# Nanobody mutations against a TusA-related sulfurtransferase

The surface covered by this nanobody consisted of a helix, the loop leading into it and a neighboring strand of a TusA-related sulfurtransferase from Eubacteriales. The helix presented hydrophobic side chains flanked by charged and polar ones.

Target sequence: MKKHVDARGLSCPEPVLLTRQVLQDQVIQEITVLVDNKVAVENITRIAENSNCQVKVTKQDSDFMLTLIKIK

Starting nanobody (VHH, 119 residues): EVQLVESGGGLVQAGGSLRLSCAASGFTFSVSYMGWYRQAPGKQRVVVASILSSGETYYPDSVKGRFTISRDNAKNTVYLQMNSLKPEDTAVYYCAKSDFTGNRVKHHWGQGTQVTVSS

Structure prediction before any mutation:
């Protein structure tokens, strides 16, 4: 199951915590997170790698989209 | 319908303690991301504690070590234990459920409870 989260405009640390919350749902295999700053990109990438996820970052103008895919 | 009812606020002297409670209904509490926020007069509402469904917690540096968020899934209740209170902690405290319907993050707020810390 896929889940998309628009976390632009949210203050640190909400984008990271929401991503962690979504990753805990066992039925979700793919998560896309839209953020508006590099700090959120770095922190979410770190969480994804520690949670056995592949992560891909795509820049969209001034925003960033992270795609997290659970390996298992 | 999501309902969040805060209680436990009041007037307390600096250095004192208060415990806030948030009774929740209208959603599956045990899998929910919950938080406590506060808003001082003329300021933005800011997070002071968050708790994930796993029990993992977060605190900003301004309250870390003094505030503790906890949840009781059997009672559908979130608590905020506030110790070593300071006058700058004076604010309306809100319980919040963070949820995302579709692609947007949505906060559900309680009505708030006033905490006043006197010097």
């Amino acid at each position: 199951m896929k889940k998309h989260v628009d976390a632009r405009g949210l203050s640190c640390p909400e984008p990271v915590l929401l991503t962690r919350q979504v990753l805990q749902d066992q039925v979700i295999q793919e998560i896309t997170v839209l953020v508006d700053n590099k700090v959120a990109v770095e922190n979410i990438t770190r969480i994804a790698e520690n949670s056995n996820c592949q992560v891909k970052v795509t820049k969209q103008d001034s925003d960033f989209m992270l795609t997290l895919i659970k390996i298992k | 319908e999501v309902q969040l009812v805060e209680s436990g606020g009041g007037l307390v002297q600096a250095g004192g303690s208060l415990r806030l409670s948030c009774a929740a209904s209208g959603f599956t509490f045990s899998v929910s991301y919950m938080g406590w926020y506060r808003q001082a007069p003329g300021k933005q509402r800011v997070v002071v504690a968050s708790i994930l469904s796993s029990g993992e917690t977060y605190y900003p540096d301004s309250v870390k070590g003094r505030f503790t968020i906890s949840r009781d899934n059997a009672k559908n209740t979130v608590y905020l234990q506030m110790n070593s209170l300071k006058p700058e902690d004076t604010a309306v405290y809100y319980c919040a459920k963070s949820d995302f319907t579709g692609n947007r993050v949505k906060h559900h707020w309680g009505q708030g409870t006033q905490v006043t810390v006197s010097s």

All structures and binding changes here came from a model's predictions for each variant, and none was measured. Each mutation was made on the running best, which was initially the starting nanobody.

## E56I

The E56I variant showed reduced predicted binding to the target. In CDR2, E56 had formed a salt bridge with target R20, and with isoleucine there the model could not place the nanobody reliably. Losing the charge partner for that arginine was the likely cause, so glutamate stayed.

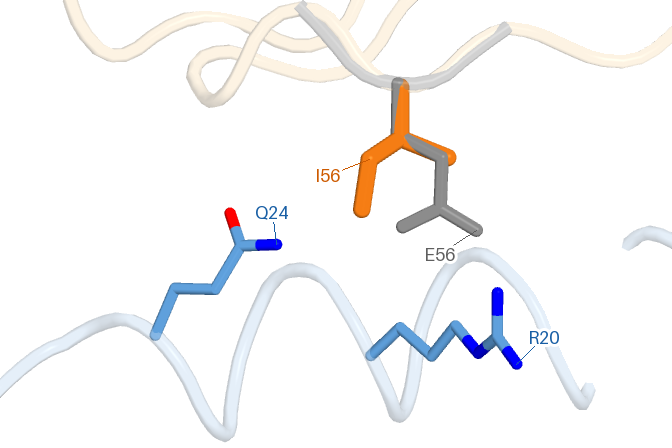
E56I laid onto the earlier design's pose, with the old side chain in gray, the new one in orange and target R20 and Q24 in blue. Each close-up shows one of several predicted models, with close polar atoms joined by dashes; the text goes by what most predictions agree on, which may be fewer bonds.

## S98G

For S98G, the short answer was no real change in predicted binding. S98 in CDR3 had only grazed target E14 and L18, and glycine made no lasting contact. Hydrogen bonds appeared from binder Y33 to target E14 and from binder E56 to target Q24, but brought no net benefit. The serine apparently contributed little, and the running best stood.

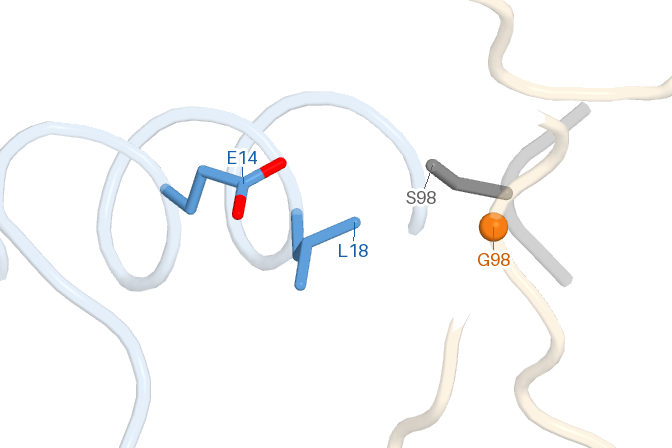
S98G beside target E14 and L18.

## Y33T

Per the model, binding moved downward after Y33T. This CDR1 tyrosine had rested against L17, L18 and Q21 on the target helix, and the threonine variant had no dependable docking arrangement. A short, beta-branched side chain probably could not reach across the two leucines. Tyrosine was retained.

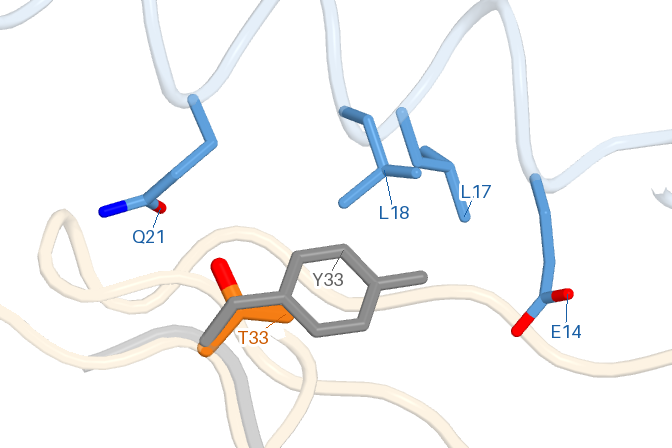
Y33T overlaid on the earlier pose, with target E14, L17, L18 and Q21.

## F100Q

With F100Q, binding was expected to stay level with the running best. F100 in CDR3 had lain against target K3 and V22 and made a backbone hydrogen bond to K3, whereas glutamine only brushed target K3 and L18.

Elsewhere, binder Y33 traded contact with target Q21 for E14, and binder S53 lost a hydrogen bond to Q21. Binder V47 met target P13, and binder E56 bonded to target Q24. These gains may have offset the losses, but the mutation was not kept.

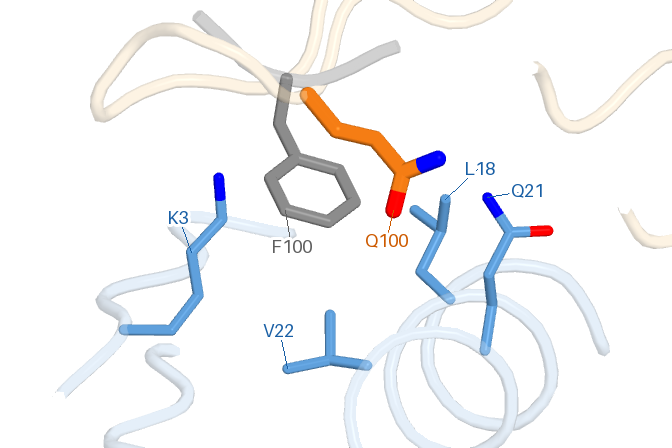
F100Q among target K3, L18, Q21 and V22.

## H107N

Checked in silico, H107N looked like a downgrade. The CDR3 histidine had hydrogen-bonded to target E14, and without it the binding mode became uncertain. Asparagine can also donate hydrogen bonds, but it is shorter and may have lacked the reach or geometry for this carboxylate. Histidine stayed.

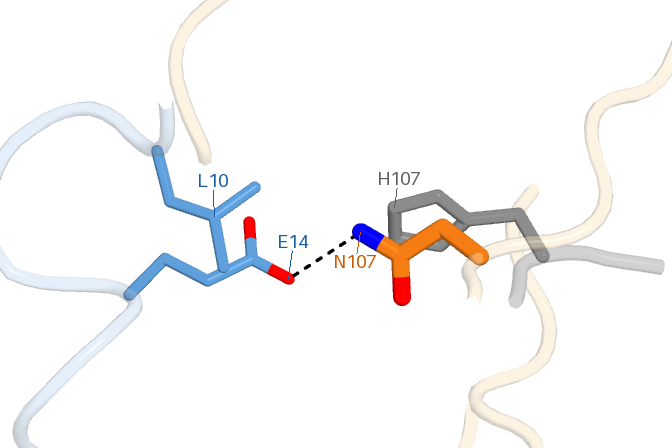
H107N near target L10 and E14.

## S54N

In silico, the S54N variant's affinity was on par with the running best. S54 in CDR2 had hydrogen-bonded to target Q24, and asparagine preserved that bond while adding some packing against the same residue. Either small polar side chain seemed adequate, so serine remained.

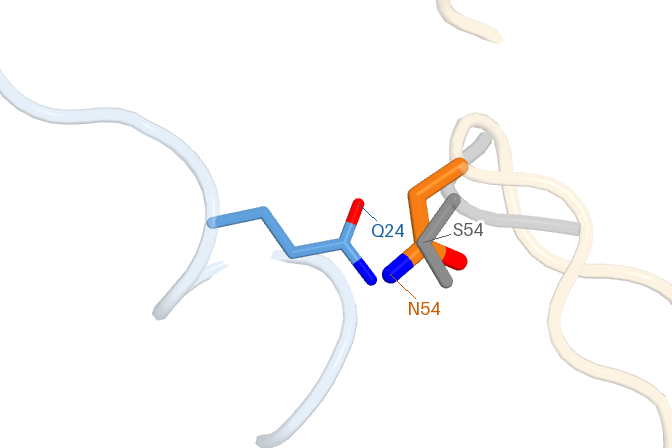
S54N next to target Q24.

## S98Y

The S98Y variant showed essentially unchanged predicted binding. Tyrosine replaced the serine's faint contacts with a hydrogen bond to target E14. The site evidently had room for a large residue, but another polar partner for a glutamate already bonded to binder Y37 and H107 may have added little. The mutation was set aside.

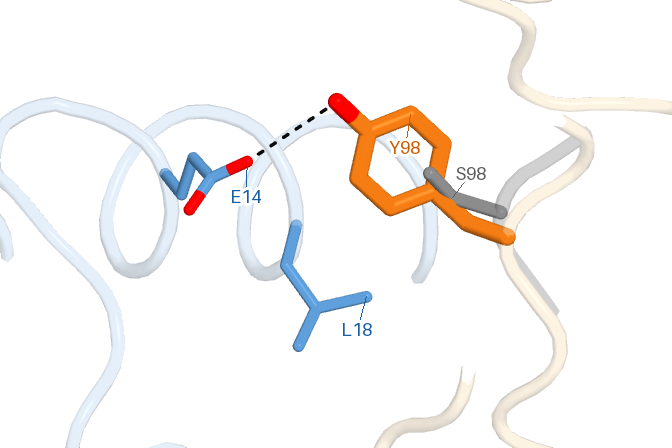
S98Y with target E14 and L18.

## F100G

In summary, F100G pushed predicted binding in neither direction. The phenylalanine's contacts with target K3 and V22 gave way to a glancing touch on target V5, while binder E56 bonded to target Q24 and binder R104 met target R8. As with glutamine, the result suggested that the phenyl ring's contribution was modest or easily made up elsewhere. The starting design remained the running best.

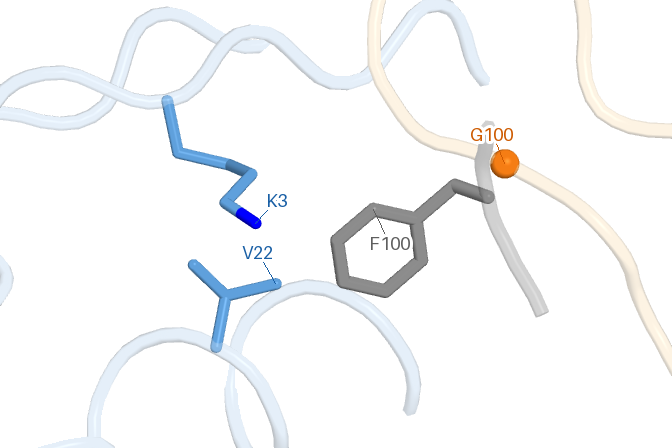
F100G alongside target K3 and V22.

## N103Y

Per the model, binding moved upward after N103Y, which became the running best. N103 in CDR3 had leaned on target H4 and shared a backbone-to-backbone hydrogen bond with target D6. Tyrosine kept both interactions and also settled against D6.

A broad ring plausibly covered more of the strand without disturbing the backbone pairing. Target E14 also gained a hydrogen bond from binder S98 and packing from binder H107, so the benefit may not have been wholly local.

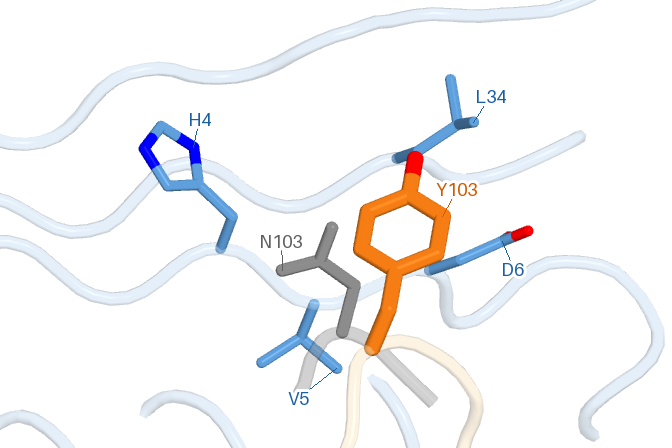
N103Y with target H4, V5, D6 and L34.

## F100Y

Once F100Y was added, binding was expected to increase, and the mutation was carried forward with N103Y. In the running best, F100 had sat against target L18, Q21 and V22. Tyrosine held those contacts and hydrogen-bonded to Q21, although the backbone bond to target K3 was absent in this variant. Binder R104 also reached target D6.

Glutamine and glycine had only broken even here, on the earlier background. Tyrosine's advantage may have come from combining a ring for the hydrophobic patch with a hydroxyl for the adjacent amide.

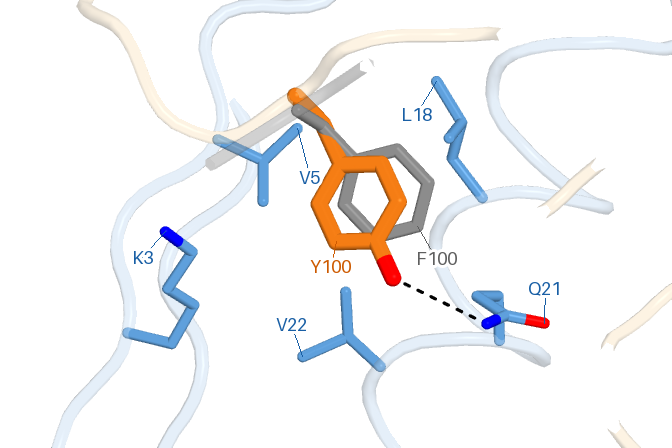
F100Y among target K3, V5, L18, Q21 and V22.

## Y58K

Checked in silico, Y58K looked like a severe downgrade and was dropped. Y58 in CDR2 had covered target P13 and L17, where the loop meets the helix, and the lysine variant yielded no convincing complex. Aromatic rings stack well against proline, so a flexible, charged chain was probably a poor substitute. Repulsion from target R20 may have contributed.

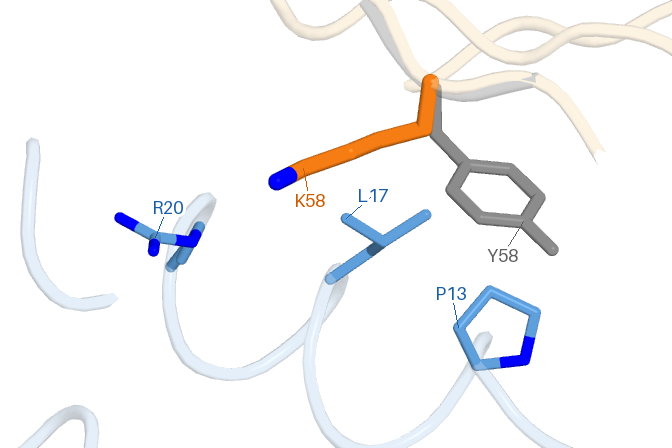
Y58K superimposed on the earlier pose, with target P13, L17 and R20.

## S53N

In silico, the S53N variant's affinity declined sharply relative to the running best. S53 in CDR2 had held target Q21 through both backbone and side-chain hydrogen bonds, but with asparagine the model found no trustworthy placement. The position likely had space for a hydroxyl and little more, so serine was kept.

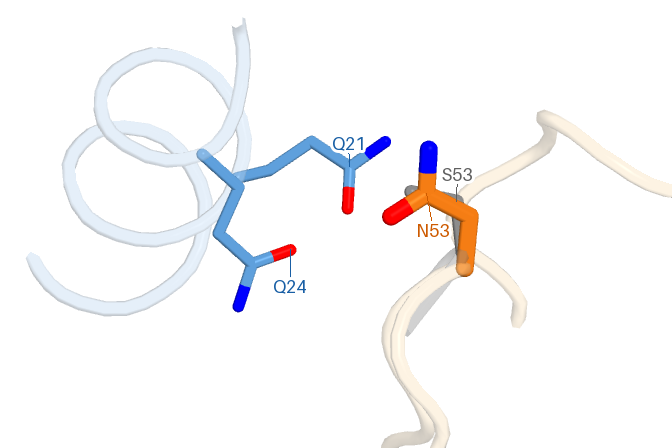
S53N beside target Q21 and Q24.

## Y33M

The Y33M variant showed about the same predicted binding and was not adopted. Tyrosine had contacted target E14, L17, L18 and Q21, and methionine retained all but E14. Binder Y100 lost its hydrogen bond to target Q21 but met target K3, while binder R104 reached target R8. Set against threonine, this suggested that position 33 depended more on hydrophobic reach than on aromaticity.

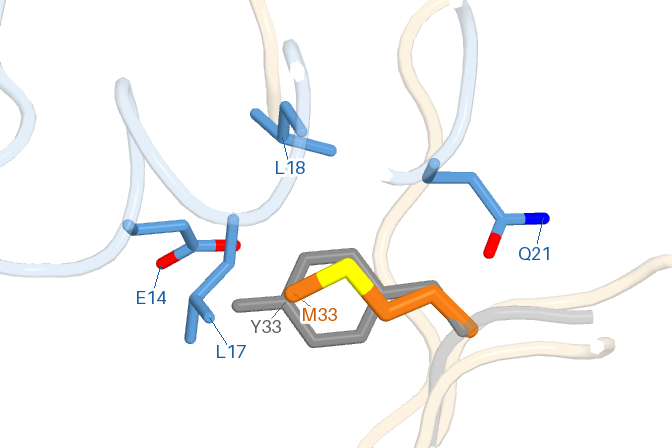
Y33M with target E14, L17, L18 and Q21.

## L52I

The predicted direction for L52I was upward, and it joined N103Y and F100Y in the running best. At this stage the CDR2 leucine had contacted only target Q21, whereas isoleucine fitted against L17, R20 and Q21. Branching closer to the backbone presumably matched the helix surface better.

The neighbors adjusted too. Binder S53 gained a hydrogen bond to target Q24 and binder E56 met target L17, while binder Y33 and Y58 lost contact with target Q21 and L17, respectively.

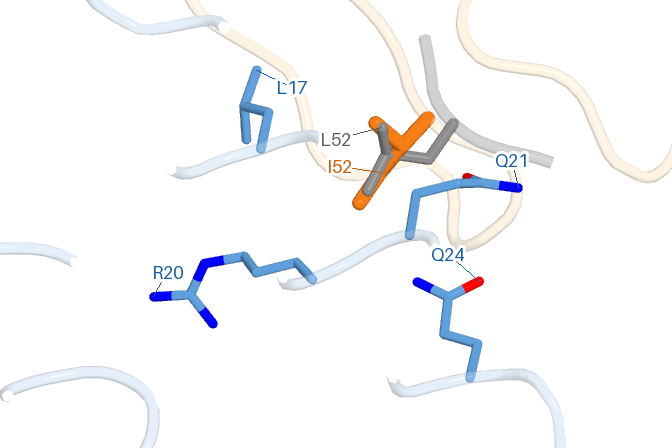
L52I among target L17, R20, Q21 and Q24.

## Y33P

Per the model, binding fell steeply after Y33P, so tyrosine stayed. It had spanned target E14, L17 and L18, while proline contacted L18 and Q21. Binder E56 also lost target L17, and new contacts from binder Y37, Y58 and Y100 to target E14, L17 and K3, respectively, did not compensate.

Like threonine, proline was probably too short to cover the helix. It also constrains the backbone and lacks an amide hydrogen, although the contacts alone did not explain so large a drop.

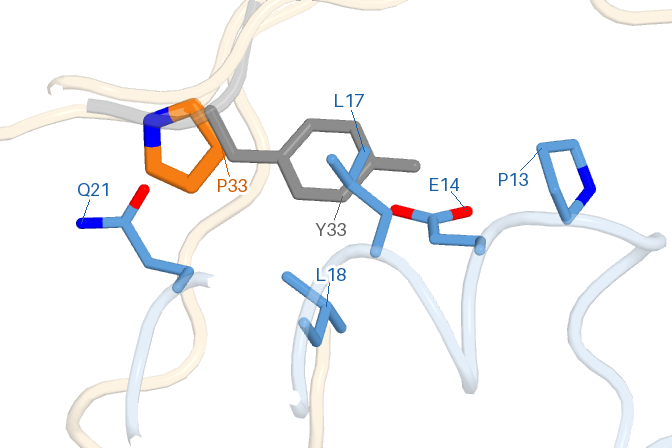
Y33P with target P13, E14, L17, L18 and Q21.

## S98L

With S98L, binding was expected to rise above the running best, and the mutation was carried forward. Serine's hydrogen bond to target E14 was replaced by leucine packing against that residue. Framework residue Y37 of the binder gained both a hydrogen bond and packing with E14, and binder Y33 regained target Q21, though binder H107 lost its packing against E14.

Glycine and tyrosine had been neutral here on the starting background. A medium-sized nonpolar residue may have filled the space beside the glutamate while leaving its carboxylate to other partners.

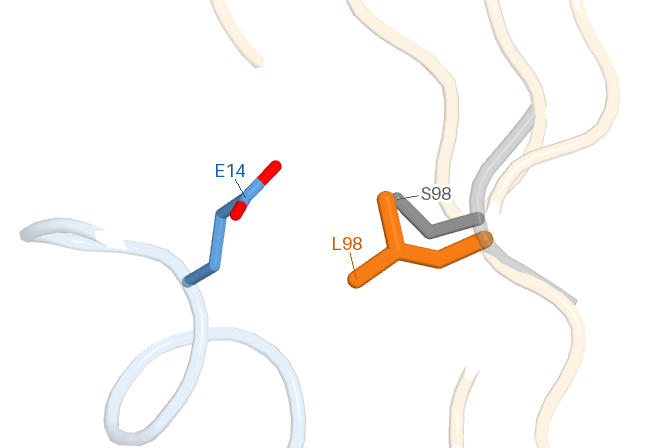
S98L next to target E14.

## T101S

Checked in silico, T101S looked like a wash. Both residues made the same backbone hydrogen bond from CDR3 to target K3, which presumably did not depend on threonine's extra methyl group. The running best stood.

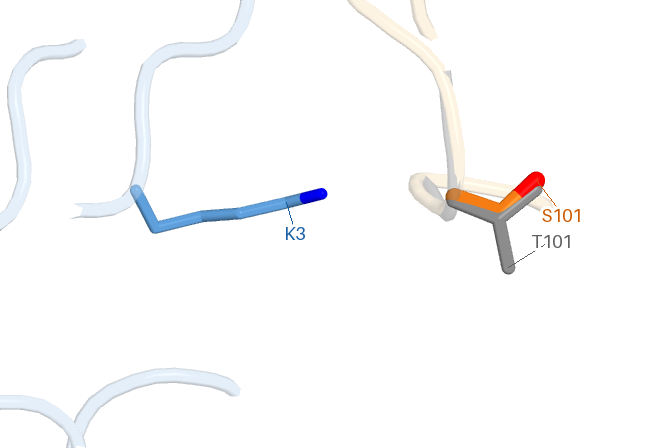
T101S beside target K3.

## S54D

In silico, the S54D variant's affinity roughly matched the running best. Aspartate retained serine's backbone and side-chain hydrogen bonds to target Q24 and added packing there, but binder S53 lost its own bond to Q24. As with asparagine, extra contact with this glutamine seemed to offer no net gain, and serine stayed.

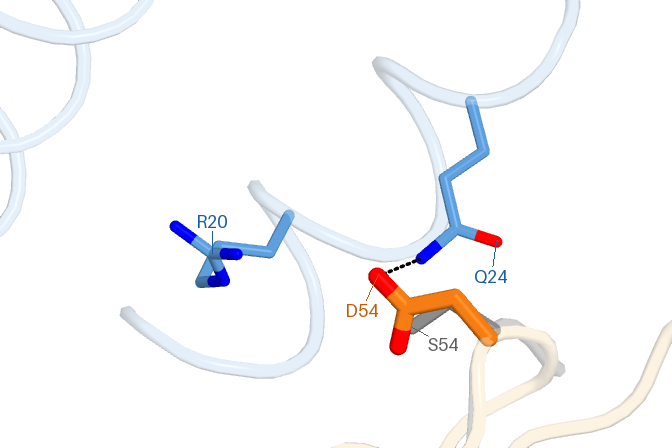
S54D near target R20 and Q24.

## The overall best: L52I, S98L, F100Y and N103Y

The design combining these four mutations was predicted to bind far better than the start, and its interface was modelled with confidence.

Final sequence: EVQLVESGGGLVQAGGSLRLSCAASGFTFSVSYMGWYRQAPGKQRVVVASIISSGETYYPDSVKGRFTISRDNAKNTVYLQMNSLKPEDTAVYYCAKLDYTGYRVKHHWGQGTQVTVSS

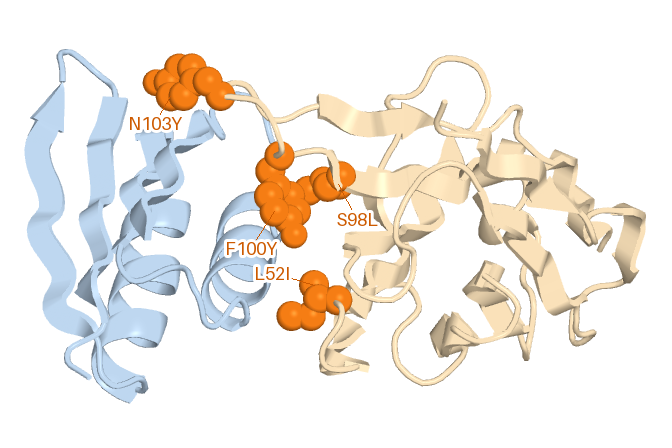
The whole final complex, with the target in pale blue, the binder in pale orange and the L52I, S98L, F100Y and N103Y side chains as orange spheres.

## What this target wants from a binder

Over the target helix, the predictions favored nonpolar side chains with enough reach and a matching shape. That meant tyrosine or methionine at binder position 33 across target L17 and L18, isoleucine at 52 against target L17, R20 and Q21, and tyrosine at 100 over target L18, Q21 and V22. Aromatic residues also suited the flanks, with binder Y58 on target P13 and binder Y103 along the target strand from H4 to D6, where CDR3 made backbone hydrogen bonds.

For the polar residues, the model preferred an acid at binder position 56 opposite target R20 and a small hydroxyl at 53 for target Q21 and Q24. Target E14 was best served by hydrogen bonds from binder Y37 and H107, with binder L98 alongside. Binder positions 54 and 101 tolerated the small polar replacements tried.

The predictions argued against threonine or proline at binder position 33, a bulkier amide at 53, a nonpolar substitute for the acid at 56, lysine in place of the ring at 58 and a shorter hydrogen-bond donor at 107.